Substitutions in a minibinder against bacterial kinase A inhibitor

Target, kinase A inhibitor: MVLDLEPLGDRAFLARFPTEDAARAWAATVRNRAFQGVDDVVLAYRSTAVFTDPERCDLDSLERALRTLEPRIHDAEAGARHVVPVLYDGPDLAHVASTLSLSRDEVIDRHAGRDYHVFAVGFLPAFPYAGYLPRELSGLARRAEPRLEVAAGSVAIAGRQTGIYPSKSPGGWHLLGRTPLRIADPEAGRFPIRAGDAIRFQPIDRHEYEARLHERL

Starting minibinder: MKARTARYRLSSGSEVTVSVIGVVVVVEIERLLTDDEAEEVSREVLRRLKADPDFPELRNLDPEDYPIIAQPRHGGETSLLIHLGDDDDL

Folding the sequences together gives this model.
């Protein structure tokens, strides 16, 4: 039984859960049931949105079925695990280290020292929101003045989360480094990182960065 | 929790219906959008929500920071799903 299921607009439902694990399991269960008229199932953090085609289903009947559907953990497939090489030469690395009373190497070791769960991926842009950071790296608010231009591949932190800017864009997260990898290719329709996946960062030197520049993730 | 709804006429003349539950926003518009148009619509809607006294909890939004998570299309209509982040961190 979902914690909270409500209509969201004219043809969608939002299911909210106390944990991401429950939201993800419920999303997988909905997908596996293949309900008639369900066109998209979108996981983000502790919620799952279900988008429908009302011409292909009775919304009242679907809502009743969704309200009683129990999350089944074994319906969730294991997400992919992505190893992302990072040159830790970001412009905010020294500031982050100083603010948190850590050395640069300690920030790098803690940031690269765990797998991060991808809670959501933006569509525009395809930014993976991953976490949670080690406690020692957590709690830095976004920059008061965001940068007008953050380079593609920038690896960053804010609050309890880490992520990768997939394209050049404005942004207020603290930049620790950069990956040589292309993590999305919209022209090819290629978006390898999905909600429910894991990211592990791997420190590299400048020679490896240059050798792998524009490699596809 | 129930969705709260607003309607806006955008600068383009397009009319949108906006539904909000917590940190989740759905924008409904009666046409298909290009990616550039979806970005423009999203930013304008978030600016309108930020300024809307019926949504005081959204007053501190930065409309430039919230990418679209999904863009479902149904029968010549577009929905934009926008997620404002983790409830626990807001």
């Amino acid at each position: 039984m979902v914690l909270d299921l409500e209509p969201l607009g004219d043809r969608a439902f939002l299911a909210r859960f106390p944990t991401e694990d429950a939201a993800r399991a419920w999303a997988a269960t909905v997908r596996n049931r293949a309900f008639q008229g369900v066109d998209d199932v979108v996981l983000a953090y502790r919620s799952t949105a279900v988008f429908t085609d009302p011409e292909r289903c009775d919304l009242d009947s679907l809502e009743r079925a969704l309200r009683t559907l129990e999350p089944r953990i074994h319906d969730a497939e294991a997400g992919a695990r992505h190893v992302v090489p990072v040159l830790y030469d970001g412009p905010d690395l020294a500031h982050v280290a100083s603010t948190l009373s850590l050395s640069r190497d300690e920030v790098i070791d803690r940031h690269a020292g765990r797998d991060y769960h991808v809670f959501a991926v933006g569509f525009l842009p395809a930014f993976p929101y991953a976490g949670y950071l080690p406690r020692e790296l957590s709690g830095l608010a976004r920059r008061a003045e965001p940068r007008l231009e953050v380079a593609a591949g920038s690896v960053a932190i804010a609050g309890r989360q880490t992520g990768i800017y997939p394209s050049k864009s404005p942004g207020g997260w603290h930049l620790l480094g950069r990956t040589p990898l292309r993590i999305a290719d919209p022209e090819a329709g290629r978006f390898p990182i999905r909600a429910g996946d894991a990211i592990r960062f791997q420190p590299i030197d400048r020679h490896e960065y240059e050798a792998r520049l524009h490699e596809r993730l | 929790m129930k969705a709260r709804t607003a309607r806006y006429r955008l600068s383009s003349g397009s009319e949108v219906t906006v539904s909000v539950i917590g940190v989740v926003v759905v924008v409904e518009i009666e046409r298909l959008l290009t990616d550039d148009e979806a970005e423009e619509v999203s930013r304008e809607v978030l600016r309108r929500l930020k300024a809307d006294p019926d949504f005081p909890e959204l007053r501190n939004l930065d409309p430039e920071d919230y990418p679209i998570i999904a863009q479902p299309r149904h029968g010549g209509e577009t929905s934009l799903l926008i997620h404002l982040g983790d409830d626990d961190d807001l």

All structures and changes in binding described here came from prediction, not experiment.

1. The A3S+I68W+D86Q mutant was expected to be a much weaker binder than the reference (the best design so far, here the starting one) and was discarded. Binder loop residue Ile68 had formed a backbone hydrogen bond with target Phe123, which tryptophan lost. Gln86 gave up the salt bridges from Asp86 to target Arg46 and Arg160, along with contacts to Tyr45 and Tyr132. Ser3, like alanine, was peripheral. The binder shifted on the target, plausibly because both loop anchors were gone.

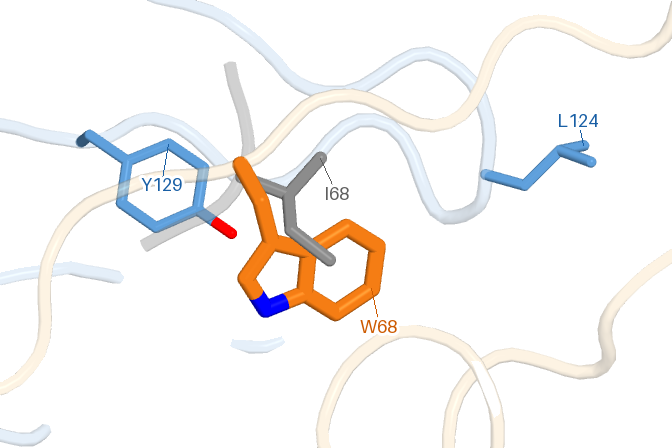
I68W near target Leu124 and Tyr129, with the old binder overlaid on the new pose (old side chain gray, new orange, target residues blue). Only one of the repeated predictions is pictured each time, with dashes for its possible hydrogen bonds; a bond that most other predictions lack is treated as absent in the text.

2. With V26L+Q71R+G85L, the design was expected to be a stronger binder, and it became the reference. On the binder's third strand, Leu26 kept valine's contact with target Leu8 and also reached Phe51. Loop residue Leu85 lay against target Tyr45 and Tyr129, where glycine had only grazed Tyr45. Arg71, like glutamine, rested on target Phe123. Added hydrophobic contact may have outweighed the loss of hydrogen bonds from binder His83 and Asp86, although no substitution was tested alone.

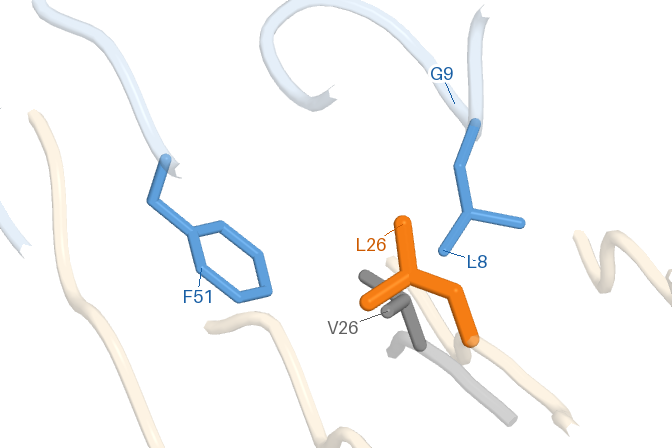
V26L with target Leu8, Gly9 and Phe51.

3. V24Y+D62N gave a mutant expected to be a weaker binder, and it was not kept. Tyr24, on the binder's third strand, retained contact with target Leu14 and added hydrogen bonds to Ser47 and the Ala44 backbone. However, binder Ile21 lost target Leu8 and binder Leu81 lost Val42, suggesting that the large ring disturbed neighboring hydrophobic packing. Binder position 62 had no lasting contact in either form.

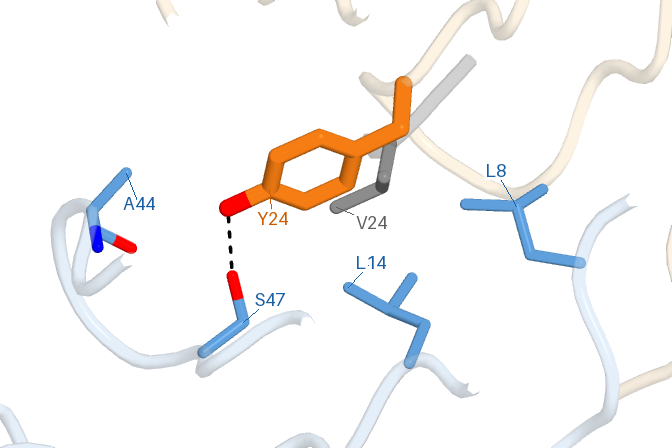
V24Y with target Leu8, Leu14, Ala44 and Ser47.

4. The E28A+L90S mutant was also expected to be a weaker binder, so the reference stood. Binder strand residue Glu28 had touched target Gly9 and hydrogen-bonded to the Asp10 backbone, despite the nearby negative charge. The binder's terminal Leu90 had contacted target Arg142 and formed a backbone hydrogen bond with Arg160. Neither small replacement engaged the target consistently, and either loss could have been responsible.

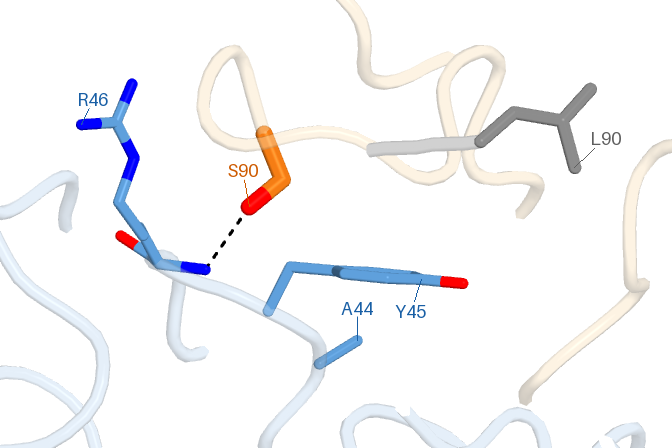
L90S near target Ala44, Tyr45 and Arg46, with the old binder overlaid on the new pose.

5. P72K+L84R was expected to yield a stronger binder, and both substitutions entered the reference. On the binder's fourth strand, Lys72 preserved proline's contact with target Phe51 and added a salt bridge to Asp40. Lysine can suit such a boundary, offering a hydrocarbon stem to the ring and a charged tip to the acid. Loop residue Arg84 only brushed target Tyr45, making Lys72 the likelier, though unproven, contributor. Binder Leu81 also gained target Ala49, and binder Asp62 paired with Arg142.

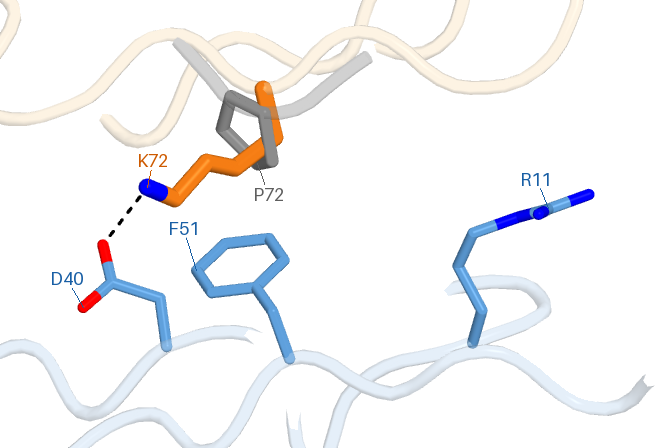
P72K with target Arg11, Asp40 and Phe51.

6. The S19T+E28Q mutant was expected to be about as strong a binder as the reference and was not adopted. Thr19, on the binder's second strand, settled against target Leu8, which serine had scarcely reached. Gln28 removed the like-charge pairing with target Asp10 and hydrogen-bonded to that residue, but gave up glutamate's contacts with Gly9 and the Asp10 backbone. These exchanges may have balanced.

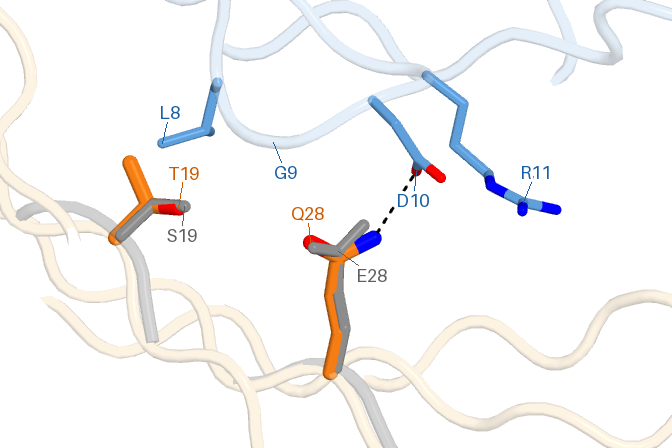
E28Q and S19T with target Leu8, Gly9, Asp10 and Arg11.

7. I68L+D87E left the expected binding strength essentially unchanged, and the reference was retained. Binder Leu68 reproduced isoleucine's packing and backbone hydrogen bond with target Phe123. In the binder's acidic tail, Glu87 traded contact with target Tyr45 for salt bridges to Arg16 and Arg46. Binder Met1 and Ile21 meanwhile lost Arg16, possibly canceling the benefit.

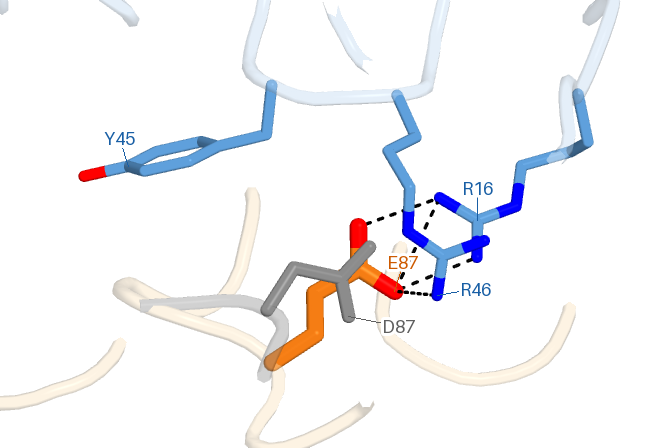
D87E with target Arg16, Tyr45 and Arg46.

8. A70I+R71M+L90K was expected to produce a much weaker binder and was rejected. On the binder's fourth strand, Ala70 had sat against target Val42, whereas isoleucine met Phe51 instead. Met71 lost arginine's contact with target Phe123, and Lys90 stayed free of the target, which Leu90 had by then only skimmed. The binder moved, losing its Glu28 contacts and the salt bridge from Asp62 to target Arg142. A poor fit of branched isoleucine was one possible cause.

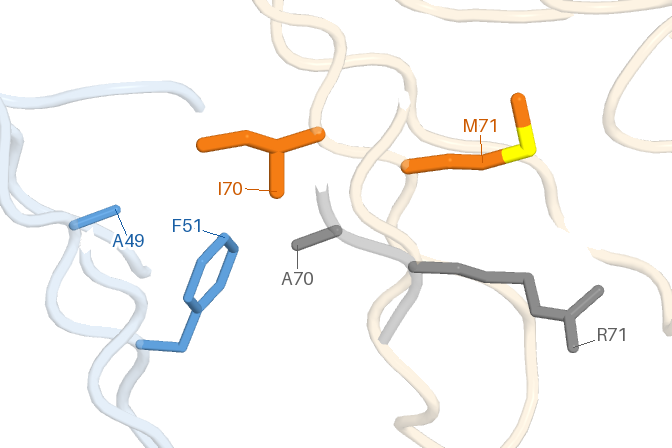
A70I and R71M near target Ala49 and Phe51, with the old binder overlaid on the new pose.

9. For E28Q+H74V+L85I, a binder of similar strength was expected, and nothing was carried forward. Binder Gln28 again hydrogen-bonded to target Asp10, and Ile85 covered target Tyr45 and Tyr129 as leucine had. Val74, on the binder's fourth strand, largely relinquished histidine's contact with target Arg11, which therefore appeared dispensable in this combination.

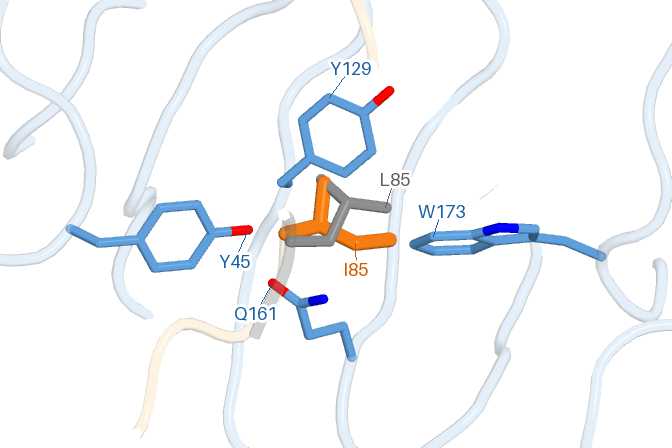
L85I with target Tyr45, Tyr129, Gln161 and Trp173.

10. The I21V+V24I+R71P mutant was expected to be a weaker binder and was set aside. On the binder's second strand, the shorter Val21 held target Leu14 and Arg16 but no longer reached Leu8. Binder Ile24 and Pro71 kept their predecessors' contacts with target Leu14 and Phe123, respectively. Thinner hydrophobic coverage may have been the cost, although proline also removes a backbone hydrogen-bond donor from the fourth strand.

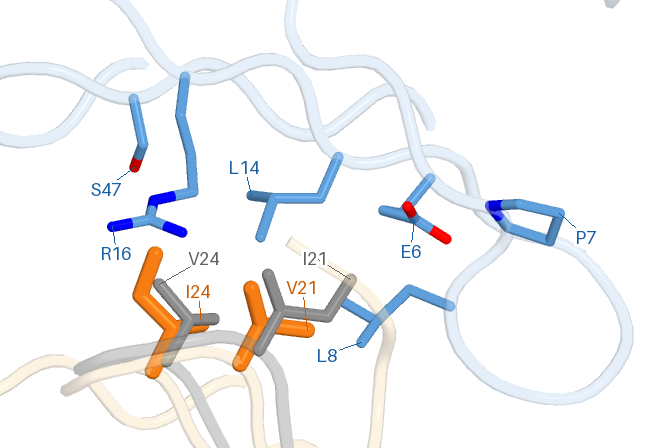
I21V and V24I with target Glu6, Pro7, Leu8, Leu14, Arg16 and Ser47.

11. With A3F+R71A+L81A, a much weaker binder was expected, and the reference remained. Leu81, on the binder's fifth strand, had spanned target Val42, Ala49 and Phe51, but alanine made only slight contact with Phe51. Binder Leu26 lost Phe51 too. Since binder Ala71 still met target Phe123 and position 3 had contributed little contact, emptying this hydrophobic patch was the most plausible explanation.

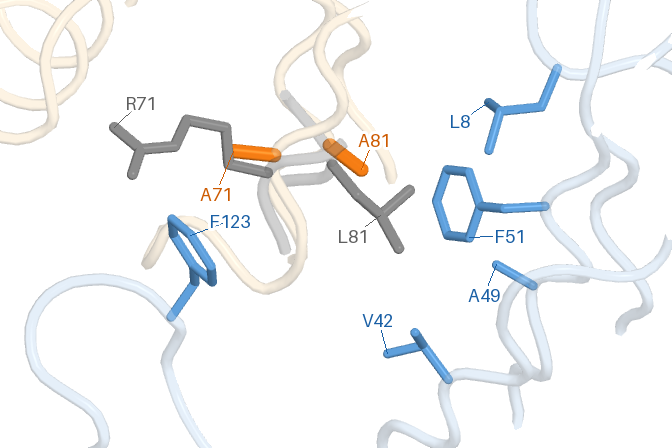
L81A and R71A with target Leu8, Val42, Ala49, Phe51 and Phe123.

12. The K2A+E28Q mutant was expected to be neither a stronger nor a weaker binder and was not kept. Binder position 2 lay at the fringe of target Glu6 as either lysine or alanine, and Gln28 once more hydrogen-bonded to target Asp10. Removing the like-charge pairing again brought no evident net benefit.

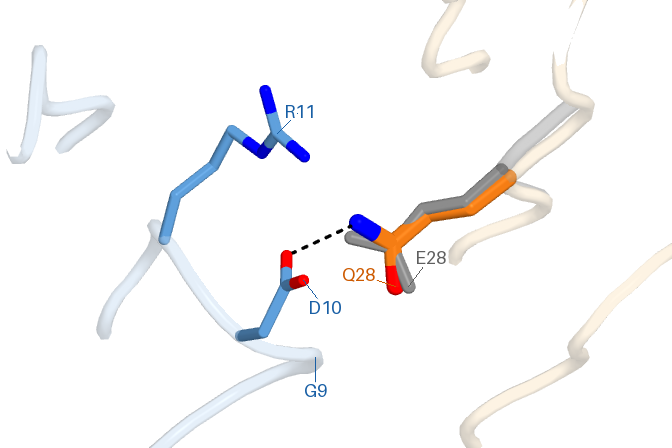
E28Q with target Gly9, Asp10 and Arg11.

13. A70H+L85G was expected to give a binder comparable to the reference, which stayed in place. Binder His70 kept target Val42, reached Phe51 and hydrogen-bonded to Asp40, so this position could accommodate more than alanine. Binder Gly85 exchanged leucine's packing against target Tyr45 and Tyr129 for backbone hydrogen bonds to Tyr45 and Gln161. Either the substitutions compensated for each other or Leu85 mattered less than its contacts suggested.

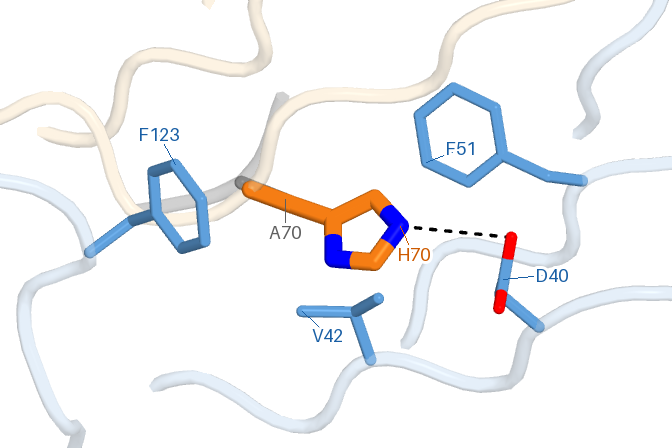
A70H with target Asp40, Val42, Phe51 and Phe123.

14. For E28K+D88Q, the expected binding strength was about the same, and neither substitution was retained. Binder Lys28 formed a salt bridge with target Asp10 in place of glutamate's contacts with Gly9 and the Asp10 backbone. In the binder's tail, Gln88 reduced a salt bridge with target Arg160 to a hydrogen bond. The charge pairing gained may have offset the one surrendered.

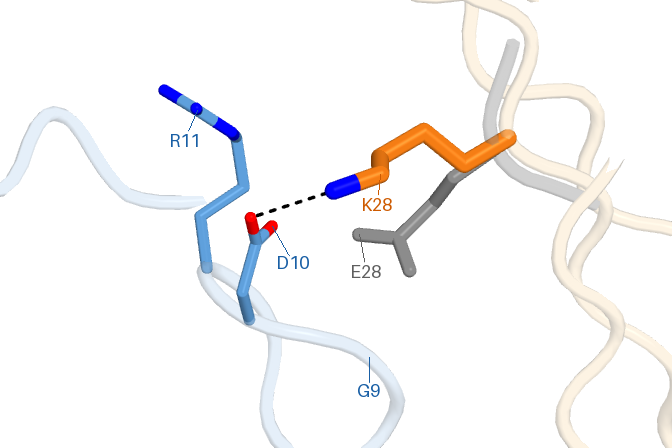
E28K with target Gly9, Asp10 and Arg11.

15. The R71L+L85K mutant was expected to be an equally good binder and did not replace the reference. Binder Leu71 lay against target Phe123, suggesting that this contact needed no positive charge. Binder Lys85 kept target Tyr45 and Tyr129 and extended to Trp173, but brought its charge close to Arg142. That repulsion may have countered the wider aromatic contact.

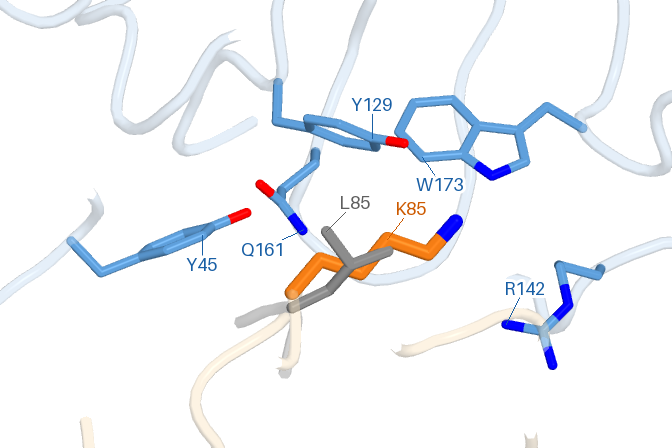
L85K with target Tyr45, Tyr129, Arg142, Gln161 and Trp173.

16. I21P+D35N+A70K gave what was expected to be a much weaker binder, and it was dropped. Binder Pro21 kept target Leu8 and Leu14 but exchanged Arg16 for Glu6, while binder Met1 lost Arg16 and its hydrogen bond to Asp4. Binder Lys70 kept target Val42 and added a salt bridge to Asp40, and helix residue Asn35 still touched target Leu124. Proline may have distorted the second strand, though its effect was not isolated.

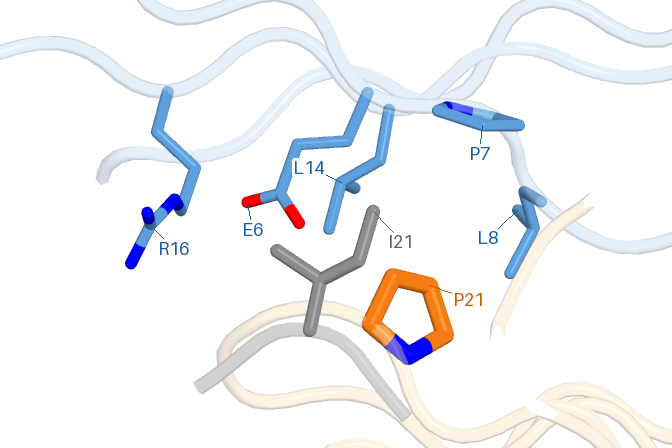
I21P with target Glu6, Pro7, Leu8, Leu14 and Arg16.

17. With K2R+D65G, binding was expected to be about as strong as before, and the reference was kept. Binder Arg2 remained marginal to target Glu6. Gly65 removed a salt bridge from a binder loop to target Arg142, perhaps at little cost because binder Asp62 also paired with that arginine.

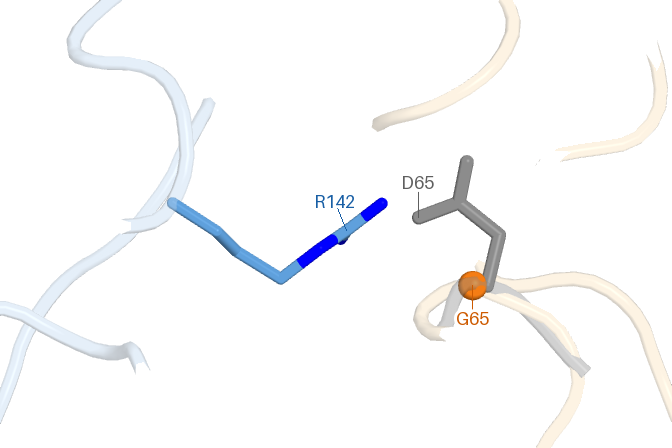
D65G with target Arg142.

The best design overall was mutant 5, which carried V26L+Q71R+G85L+P72K+L84R. It was expected to be a much stronger binder than the starting design, and its interface was predicted with confidence.

Final minibinder: MKARTARYRLSSGSEVTVSVIGVVVLVEIERLLTDDEAEEVSREVLRRLKADPDFPELRNLDPEDYPIIARKRHGGETSLLIHRLDDDDL

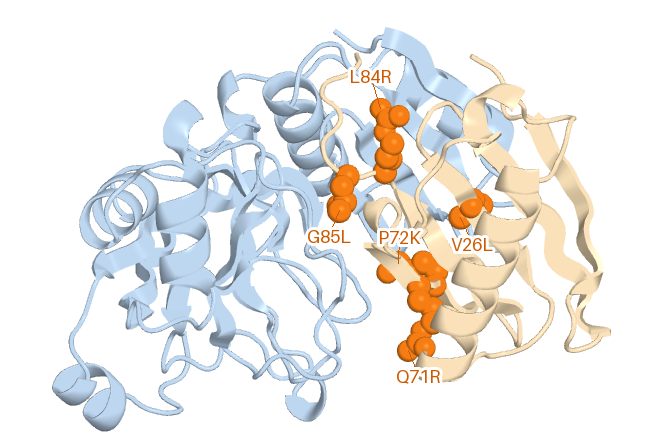
The final complex, with the target pale blue, the binder pale orange and the side chains that differ from the start shown as orange spheres.

The predictions favored aliphatic binder side chains across the target's hydrophobic strand surface: Ile21 and Val24 at Leu14, Ile21 and Leu26 at Leu8, and Leu81 over Val42, Ala49 and Phe51. They also favored lysine at binder position 72, between target Phe51 and Asp40, and isoleucine or leucine at 68, preserving the backbone bond to target Phe123. Alanine or histidine suited position 70, and arginine or leucine suited 71. The best design placed His83 and Leu85 against target Tyr45 and acidic loop residues near Arg142 and Arg160, although position 85 was permissive and some acids appeared expendable. Opposite target Asp10, binder position 28 accepted glutamate, glutamine or lysine.

The predictions argued against shrinking binder Leu81 or Ile21, enlarging Val24, placing proline at 21 or 71, isoleucine or lysine at 70, or tryptophan at 68, and stripping the polar contacts of Glu28 or Asp86. Each of these was tested only alongside other substitutions, so the individual penalties remained inferences. New hydrogen bonds or salt bridges did not ensure a better prediction when established contacts were lost with them.